Sequence Changes in a Two-Helix Minibinder Against a Bacterial Monooxygenase

The target was a monooxygenase from an Alphaproteobacteria bacterium, possibly one domain of the full protein.

Target sequence: MIIAVVEIQMPPQMRRADIVAVFRDYGPKWHKVPGLIRKYYTLGDHHDTGGVFLWQSRAAAEAAYADPAWHKLIQERYGASPRVTYYDIPVIVDNEAGRLECQDVPQDEPIAAE

Starting minibinder sequence: NKLSEEIESEERKLYLELFILFQELQEIMILNPKNGNKKAIKKIDKKAKKARKKLKKLKKKKQ

Here is the predicted structure of the unmutated complex.
């Protein structure tokens, strides 16, 4: 499993209620997305909106957001560039299930390669 | 000021329209990840350009 975090900084003039209405209207379409386990639509404290996504695999997540042209299109046409960050999940603490879940992730590389 | 409030209200409508168009674009890309739908993307792009032009004009009125 992998997490993707999508952040879009919205103009401060936008109202939270209007954003929530859009989330409710478009949320059901995500039921059709292969490999998506869970999506949280989010409202941040600093005019940011977006989502936190739990994907079955990196391949599924990258298929959704891999195209650099999508980022360029949004920046050029909407004046905002979504920030997409991927997180490996080596360990999950699930207190609702009372379980610790571990996953194989790349471990032999330094954190700051660049 | 009623005029300033009307300008800000129209700005909010245009930003909301752009946000909706962004959601429609995400839907196209997610449901058609390899090919996309070029016709639908061009239609969305046209609408976004119009909305951005209107925003640009409104920002000038605030100056």
């Amino acid at each position: 499993m992998i997490i993707a975090v999508v952040e879009i900084q919205m103009p401060p003039q936008m109202r939270r209620a209007d954003i929530v209405a859009v989330f409710r209207d478009y949320g059901p379409k995500w039921h059709k997305v292969p490999g998506l386990i869970r999506k949280y639509y989010t409202l941040g404290d600093h005019h940011d909106t977006g989502g936190v996504f739990l994907w079955q695999s990196r391949a599924a997540a990258e298929a959704a957001y891999a195209d650099p042209a999508w980022h360029k299109l949004i920046q050029e046409r909407y004046g905002a560039s979504p920030r997409v960050t991927y997180y490996d999940i080596p360990v999950i603490v699930d207190n609702e299930a009372g379980r610790l879940e571990c996953q194989d992730v790349p471990q032999d590389e330094p954190i700051a390669a660049e | 000021n009623k005029l300033s409030e009307e300008i800000e209200s129209e700005e909010r409508k245009l930003y909301l329209e752009l946000f909706i168009l962004f959601q429609e674009l995400q839907e196209i890309m997610i449901l058609n990840p390899k090919n996309g739908n070029k016709k639908a993307i061009k239609k969305i792009d046209k609408k976004a350009k119009k909305a951005r032009k209107k925003l640009k004009k409104l920002k000038k009125k605030k100056q």

The structures and the outcomes described here were all computed: a structure prediction model judged each variant's interface, and nothing was measured in a laboratory.

The first variant carried Leu18→Ile + Gln26→Ile, both in the binder's first helix. Leu18 had made only slight contact with the target's Arg77 and Tyr78, while Gln26 lay against the target's Trp30 and Trp70. Predicted affinity was essentially unchanged, so the starting design remained the running best. Ile18 rested on Tyr78, and Ile26 kept Trp30 but lost Trp70. A greasier side chain at 26 may have been offset by the lost tryptophan contact.

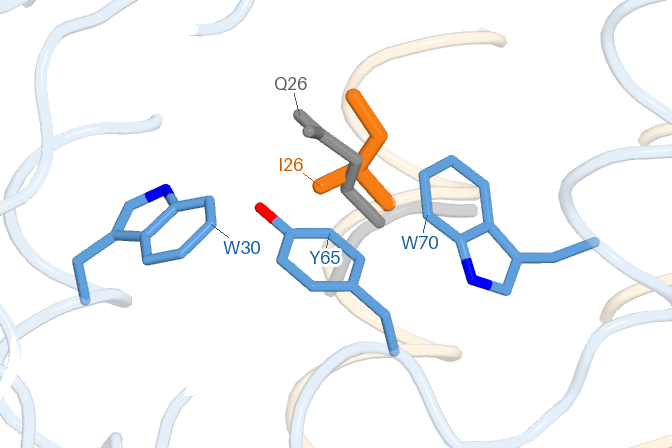
Gln26→Ile, with the old side chain in gray, the new one in orange and the target's Trp30, Tyr65 and Trp70 in blue. Only one of the repeated predictions is pictured each time, with dashes for its possible hydrogen bonds; only those that persist from model to model count as bonds in the text.

The next variant paired Leu18→Ile with Phe19→Pro. In the running best, Phe19 of helix 1 was buried among the target's Met10, Met14, Ile19, Val22 and Phe23. The variant was predicted to bind far more weakly and was dropped. The model could not place either new side chain confidently against the target. Proline disrupts helices, which probably accounts for much of the loss, since Leu18→Ile had also been present in the neutral first variant.

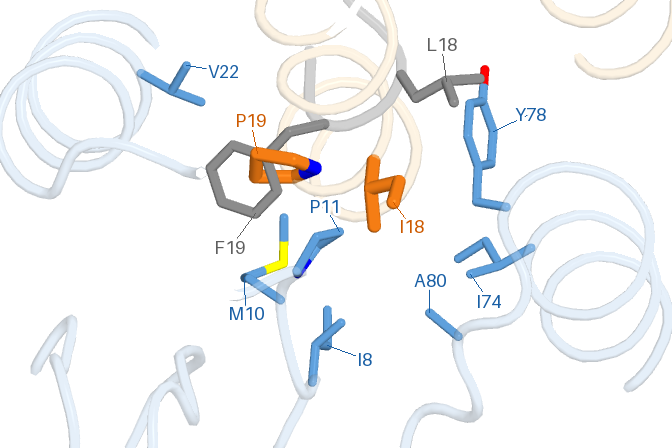
Phe19→Pro and Leu18→Ile, shown with target residues including Met10, Val22, Ile74 and Tyr78.

Leu16→Arg + Glu27→Lys changed two more helix 1 positions. Leu16 had touched the target's Met14 and Asp18, and Glu27 had formed a salt bridge with the target's Lys29. In silico, the variant performed about as well as the running best, which stayed in place. Arg16 gained a salt bridge with Asp18, while Lys27 gave up its own but hydrogen-bonded to the backbone of Lys29 and reached Trp30 and Val33. One salt bridge was gained and another lost, which may explain the balance.

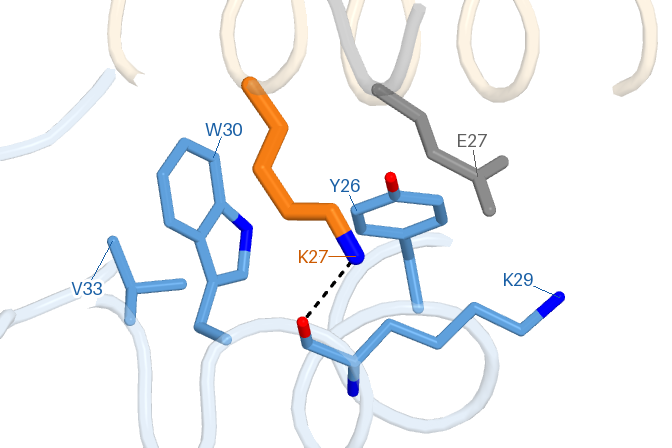
Glu27→Lys, near the target's Tyr26, Lys29, Trp30 and Val33.

Ile20→Tyr + Asp45→Glu touched both helices. Ile20, in helix 1, had packed against the target's Val22 and Tyr26; Asp45, in helix 2, had formed a salt bridge with the target's Arg77. This variant underperformed the running best in silico and was not kept. Neither new side chain was placed confidently, so no contacts explain the result. Tyrosine is bulkier and more polar than isoleucine and may have suited the site poorly, but the two mutations cannot be separated.

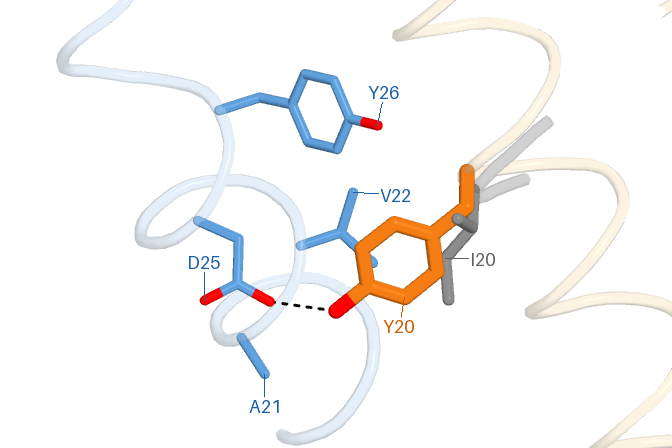
Ile20→Tyr, near the target's Ala21, Val22, Asp25 and Tyr26.

The following variant combined Leu18→Met + Phe19→Arg + Met29→Lys, all in helix 1. Phe19 still filled its pocket of methionines, Ile19, Val22 and Phe23 on the target, and Met29 lay on the target's Trp70. Predicted affinity decreased, and the running best stood. None of the three replacements had a confident position. Two positive charges had replaced nonpolar side chains at greasy contacts, a likely cost, though its division among the mutations is unknown.

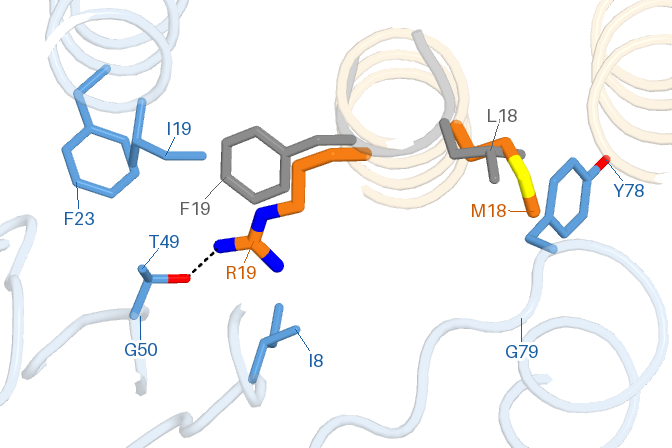
Phe19→Arg and Leu18→Met, shown with target residues including Ile8, Ile19, Phe23 and Tyr78.

Asp45→Glu + Arg52→Phe altered helix 2. Asp45 held its salt bridge with the target's Arg77, and Arg52 hydrogen-bonded to that residue's backbone while also resting on Tyr78. The variant was predicted to bind more weakly and was set aside. Again the model gave no reliable placement for the new side chains. Phenylalanine's side chain cannot make the hydrogen bond that arginine made, which may have contributed.

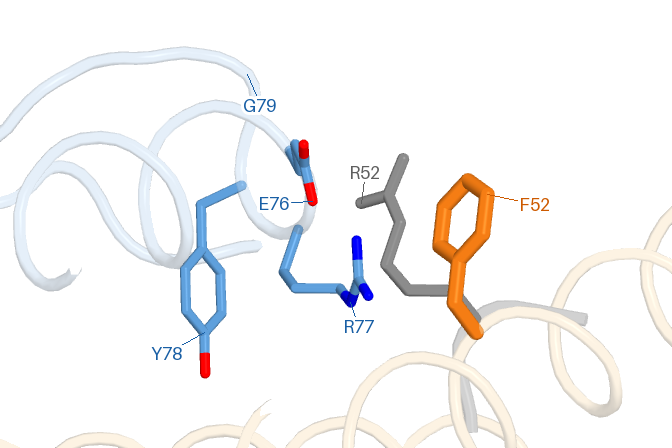
Arg52→Phe, near the target's Glu76, Arg77, Tyr78 and Gly79.

Ser9→Glu + Gln26→Glu + Arg52→Asn came next. Ser9, in helix 1, had no steady contact with the target; Gln26 lay on Trp30 and Trp70; Arg52 held the backbone of Arg77. This variant outperformed the running best in silico and replaced it. Glu9 formed a salt bridge with the target's Arg15, and Glu26 hydrogen-bonded to Tyr65 while keeping Trp30, though it lost Trp70. Asn52 made only slight contact with Arg77. The new polar contacts at 9 and 26 probably helped, but the gain belongs to the trio.

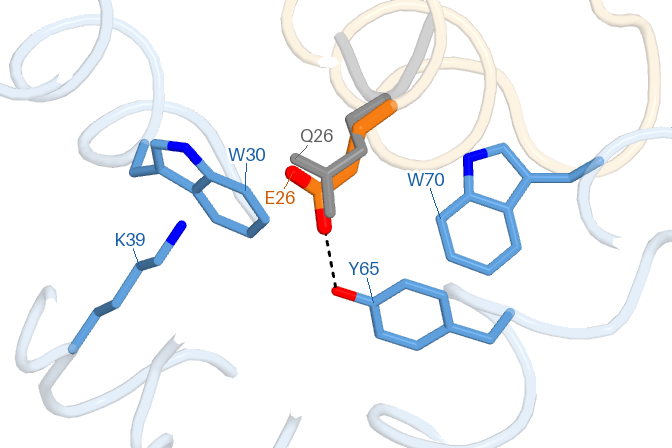
Gln26→Glu, near the target's Trp30, Lys39, Tyr65 and Trp70.

On this new background, Glu11→Ala + Phe19→Gln + Ile30→Thr were introduced in helix 1. Glu11 had lightly touched the target's Gln13, Phe19 retained its greasy pocket, and Ile30 packed against the target's Trp30, Val33, Ala64 and Tyr65. The combination was expected to reduce affinity, and it was not carried forward. Gln19 made only slight contacts in the pocket, Thr30 lost Tyr65, and Ala11 touched nothing steadily. New polar contacts elsewhere, including a salt bridge from Glu26 to the target's Lys39, did not compensate. Placing polar glutamine among nonpolar residues is a plausible cause.

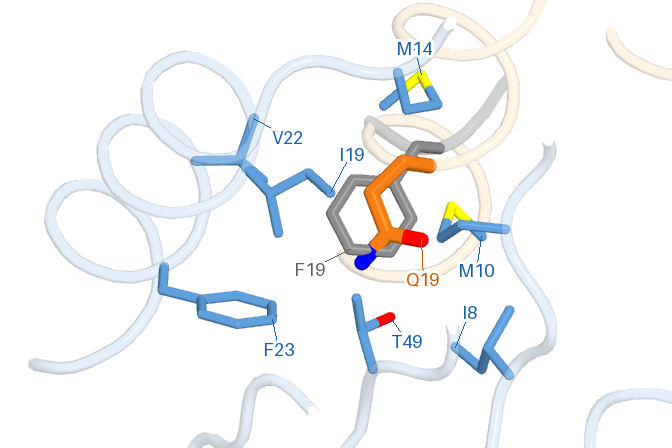
Phe19→Gln, shown with target residues including Met10, Ile19, Val22 and Phe23.

Glu11→Asp + Glu26→Arg + Ala48→Arg followed. Glu11 touched Gln13 lightly, Glu26 bonded to Tyr65 and lay on Trp30, and Ala48, in helix 2, rested on Arg77. The variant underperformed in silico, leaving the running best unchanged. This happened despite added contacts: Asp11 hydrogen-bonded to Gln13, and Arg48 to the backbone of Arg77. Arg26 kept the Tyr65 bond but lost Trp30. Bringing a positive Arg48 beside the target's positive Arg77 may have been unfavorable, although the contacts do not settle the matter.

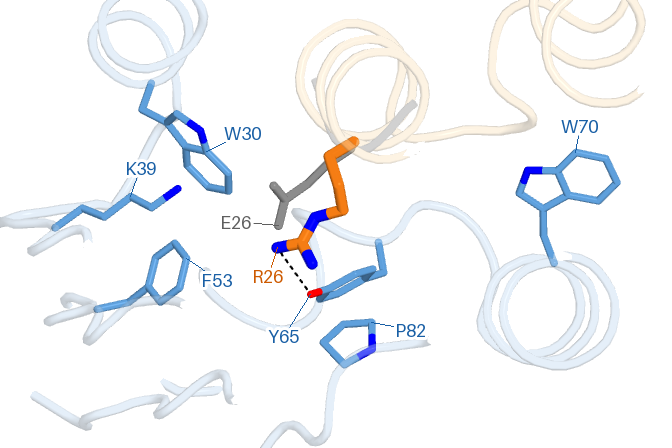
Glu26→Arg, shown with target residues including Trp30, Lys39, Tyr65 and Trp70.

Glu24→Gln + Ile30→Val were two conservative changes in helix 1. Glu24 had packed on and hydrogen-bonded to the target's Tyr26; Ile30 had contacted Trp30, Val33, Ala64 and Tyr65. Predicted affinity increased by a large margin, and the variant became the running best. Gln24 kept both contacts with Tyr26. Val30 exchanged Trp30 and Val33 for Trp70, while the neighboring Leu31 now reached Lys29 and Trp30. These modest shifts do not explain so large a gain.

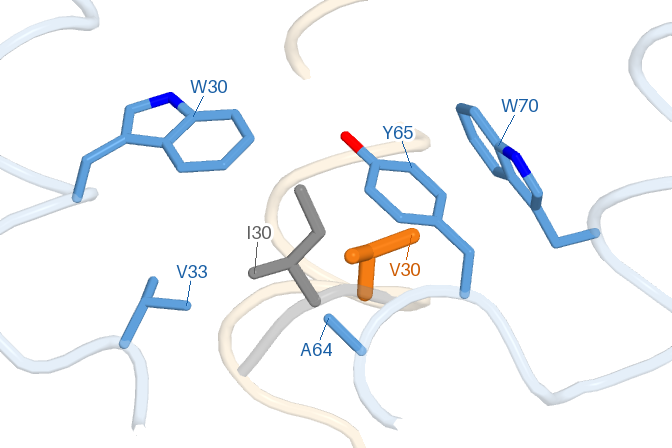
Ile30→Val, near the target's Trp30, Val33, Ala64, Tyr65 and Trp70.

Phe19→Leu + Phe22→Ile + Asp45→Val were then tried together. Phe19 sat among Met10, Ile19, Val22 and Phe23; Phe22, also in helix 1, packed against the target's Trp70, Ile74, Tyr78 and Pro82; Asp45 held its salt bridge with Arg77. The variant was predicted to bind far more weakly and was rejected. Leu19 lost Phe23, Ile22 lost Pro82, and Val45 barely met Arg77. Two aromatic rings and one charge pair had gone, each a possible contributor.

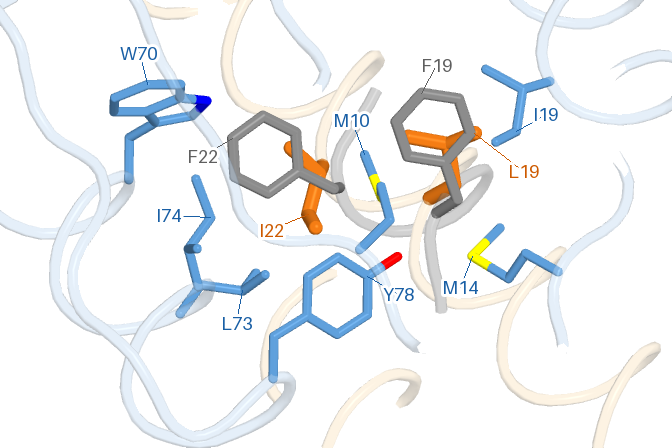
Phe19→Leu and Phe22→Ile, shown with target residues including Met10, Ile19, Trp70 and Tyr78.

Gln23→His + Leu31→Ile again changed helix 1. Gln23 had packed against the target's Val22 and Tyr26, and Leu31 against Lys29, Trp30 and Val33. The variant was predicted to bind more tightly, and it became the running best. Both new side chains kept the same contact partners. Elsewhere, Ala48 regained Arg77 and Gln24 lost its hydrogen bond to Tyr26. The contacts therefore leave the improvement unexplained.

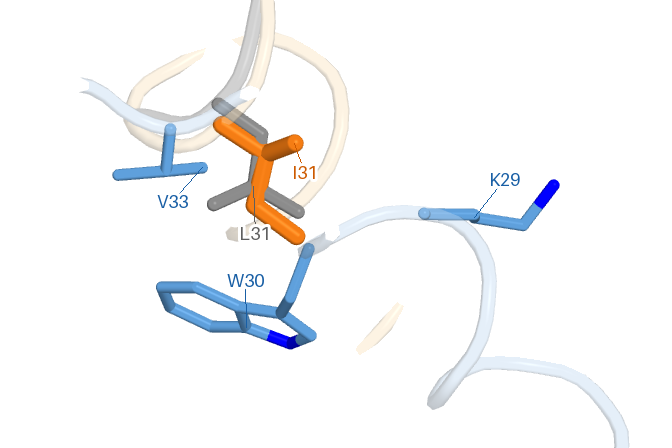
Leu31→Ile, near the target's Lys29, Trp30 and Val33.

Phe22→Glu + Asp45→Leu tested both helices. Phe22 was surrounded by the target's Ile8, Trp70, Ile74, Tyr78 and Pro82, and Asp45 paired with Arg77 beside Leu73. Predicted affinity decreased, so the running best was retained. Glu22 kept only Ile74 and Tyr78, and Leu45 kept Leu73 but not Arg77. A negative charge in a largely nonpolar pocket and the loss of a salt bridge are both reasonable suspects.

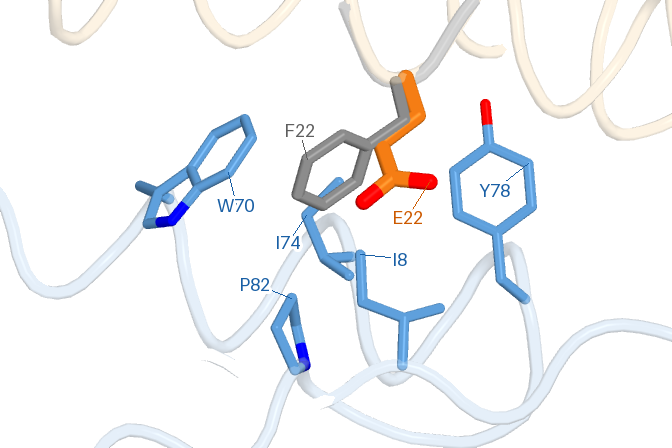
Phe22→Glu, near the target's Ile8, Trp70, Ile74, Tyr78 and Pro82.

Phe22→Val + Glu26→Ile came next, with Phe22 in the same pocket and Glu26 touching Trp30 and Trp70 while hydrogen-bonding to Tyr65. The variant was expected to reduce affinity greatly and went no further. Val22 retained only Ile74 and Tyr78; Ile26 retained only Trp30. The smaller side chain at 22 and the missing hydrogen bond at 26 may both have mattered.

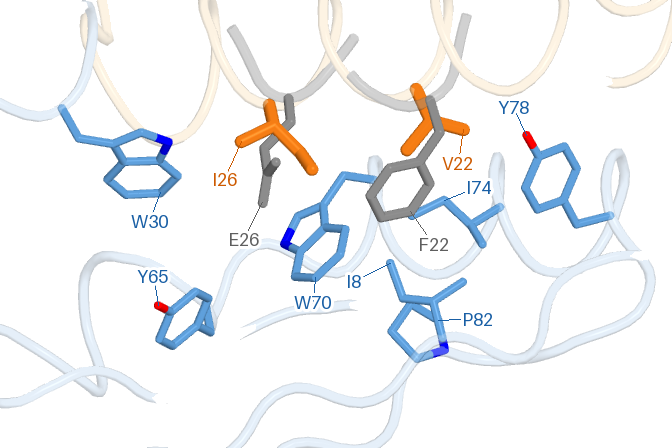
Phe22→Val and Glu26→Ile, shown with target residues including Trp30, Tyr65, Trp70 and Tyr78.

In Leu18→Phe + Glu26→Ala, Leu18 had come to pack on the target's Tyr78, with a hydrogen bond from its own backbone, and Glu26 held its usual contacts. The variant underperformed the running best, which was kept. Phe18 preserved both Tyr78 contacts, whereas Ala26 touched only Trp70. Losing the Tyr65 hydrogen bond is a likely factor, though Phe18 cannot be cleared.

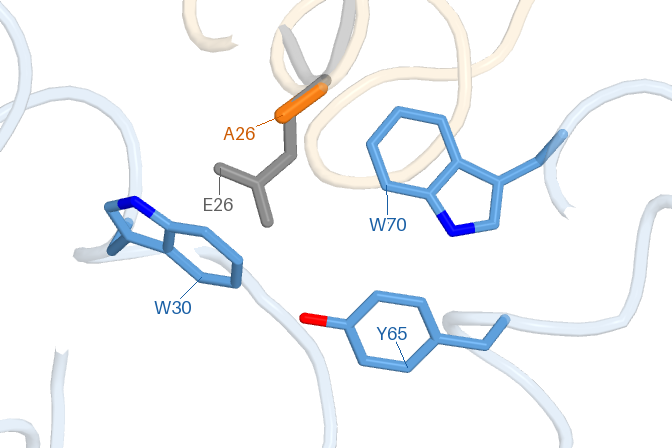
Glu26→Ala, near the target's Trp30, Tyr65 and Trp70.

Leu18→Phe + Asp45→Glu placed the same helix 1 mutation beside a helix 2 change. Leu18 touched Tyr78, and Asp45 touched Leu73 and paired with Arg77. Weaker binding was predicted, and the variant was discarded. Phe18 again kept its contacts. Glu45 kept the salt bridge, but it also came close to the target's Glu76, whose like charge may have been unfavorable.

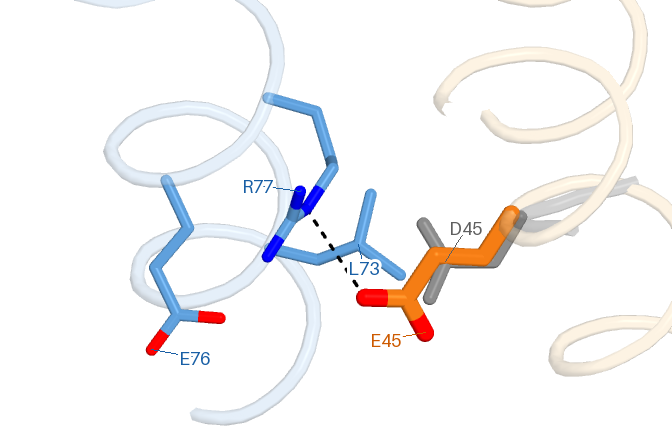
Asp45→Glu, near the target's Leu73, Glu76 and Arg77.

Gln24→Met + Glu26→Phe made helix 1 greasier. Gln24 had packed on Tyr26, and Glu26 on Trp30 and Trp70 with its bond to Tyr65. The variant fell far below the running best in silico and was abandoned. Met24 only grazed Tyr26. Phe26 lay against Trp30, Tyr65 and Trp70, so aromatic contact alone evidently did not suffice; the lost hydrogen bond may be part of the reason.

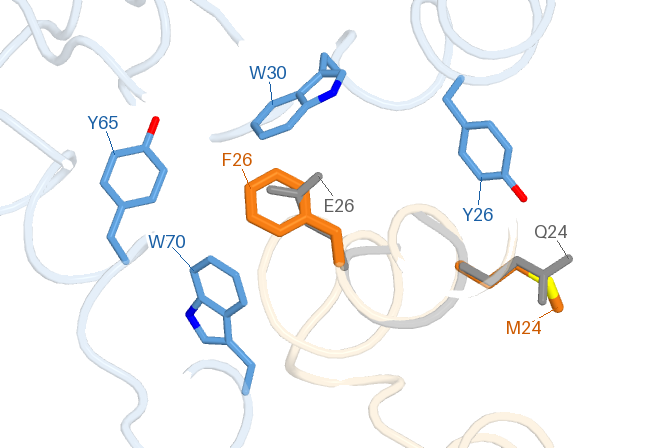
Glu26→Phe and Gln24→Met, near the target's Tyr26, Trp30, Tyr65 and Trp70.

Met29→Phe + Lys49→Ala changed one residue in each helix. Met29 had packed against the target's Ala69 and Trp70, and Lys49 against Arg77 despite their like charges. Predicted affinity showed no real change, and the running best kept its place. Phe29 added contact with Asp67, while Ala49 barely touched Arg77. Less contact at 49 may have been balanced by relief from charge repulsion.

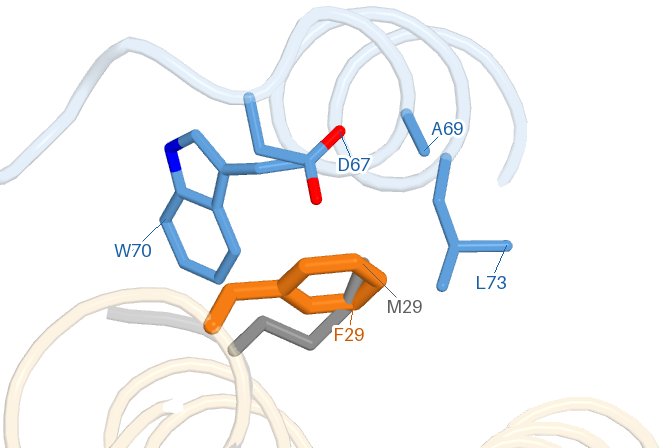
Met29→Phe, near the target's Asp67, Ala69, Trp70 and Leu73.

The overall best design was the variant that introduced Gln23→His + Leu31→Ile on top of the earlier accepted mutations. It was predicted to bind far more tightly than the starting design.

Final minibinder sequence: NKLSEEIEEEERKLYLELFILFHQLEEIMVINPKNGNKKAIKKIDKKAKKANKKLKKLKKKKQ

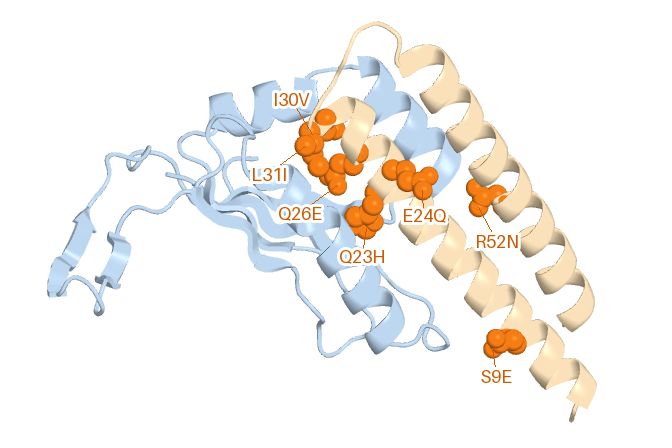
The whole final complex, with the target in pale blue, the binder in pale orange and the side chains that differ from the start as orange spheres.

Taken together, the predictions favor a binder whose first helix presents large aromatic side chains to the target's nonpolar surface. Phe19 served the pocket around Met10, Ile19, Val22 and Phe23, and Phe22 the one around Ile8, Trp70, Ile74, Tyr78 and Pro82. Every variant that replaced either one lost predicted affinity, whether the newcomer was polar, charged or merely a smaller nonpolar residue, although each also carried other mutations. Position 26 appeared to want both contact with the tryptophans and a hydrogen bond to Tyr65, which glutamate supplied; arginine, isoleucine, alanine and phenylalanine all appeared there in weaker variants of the improved design. At position 45, aspartate paired with Arg77, and glutamate, valine and leucine came only in losing combinations.

Other preferences are less certain. Glu9, facing Arg15, and Asn52, near Arg77, arrived in a favorable trio, and Gln24, Val30, His23 and Ile31 in favorable pairs, so their separate worth is unknown. Positions 16, 27, 29 and 49 tolerated at least one substitution without a predicted penalty. The predictions advise against proline within the first helix, polar or charged side chains in the nonpolar pockets, and extra positive charge beside Arg77. They also caution that more contacts did not reliably mean a better design.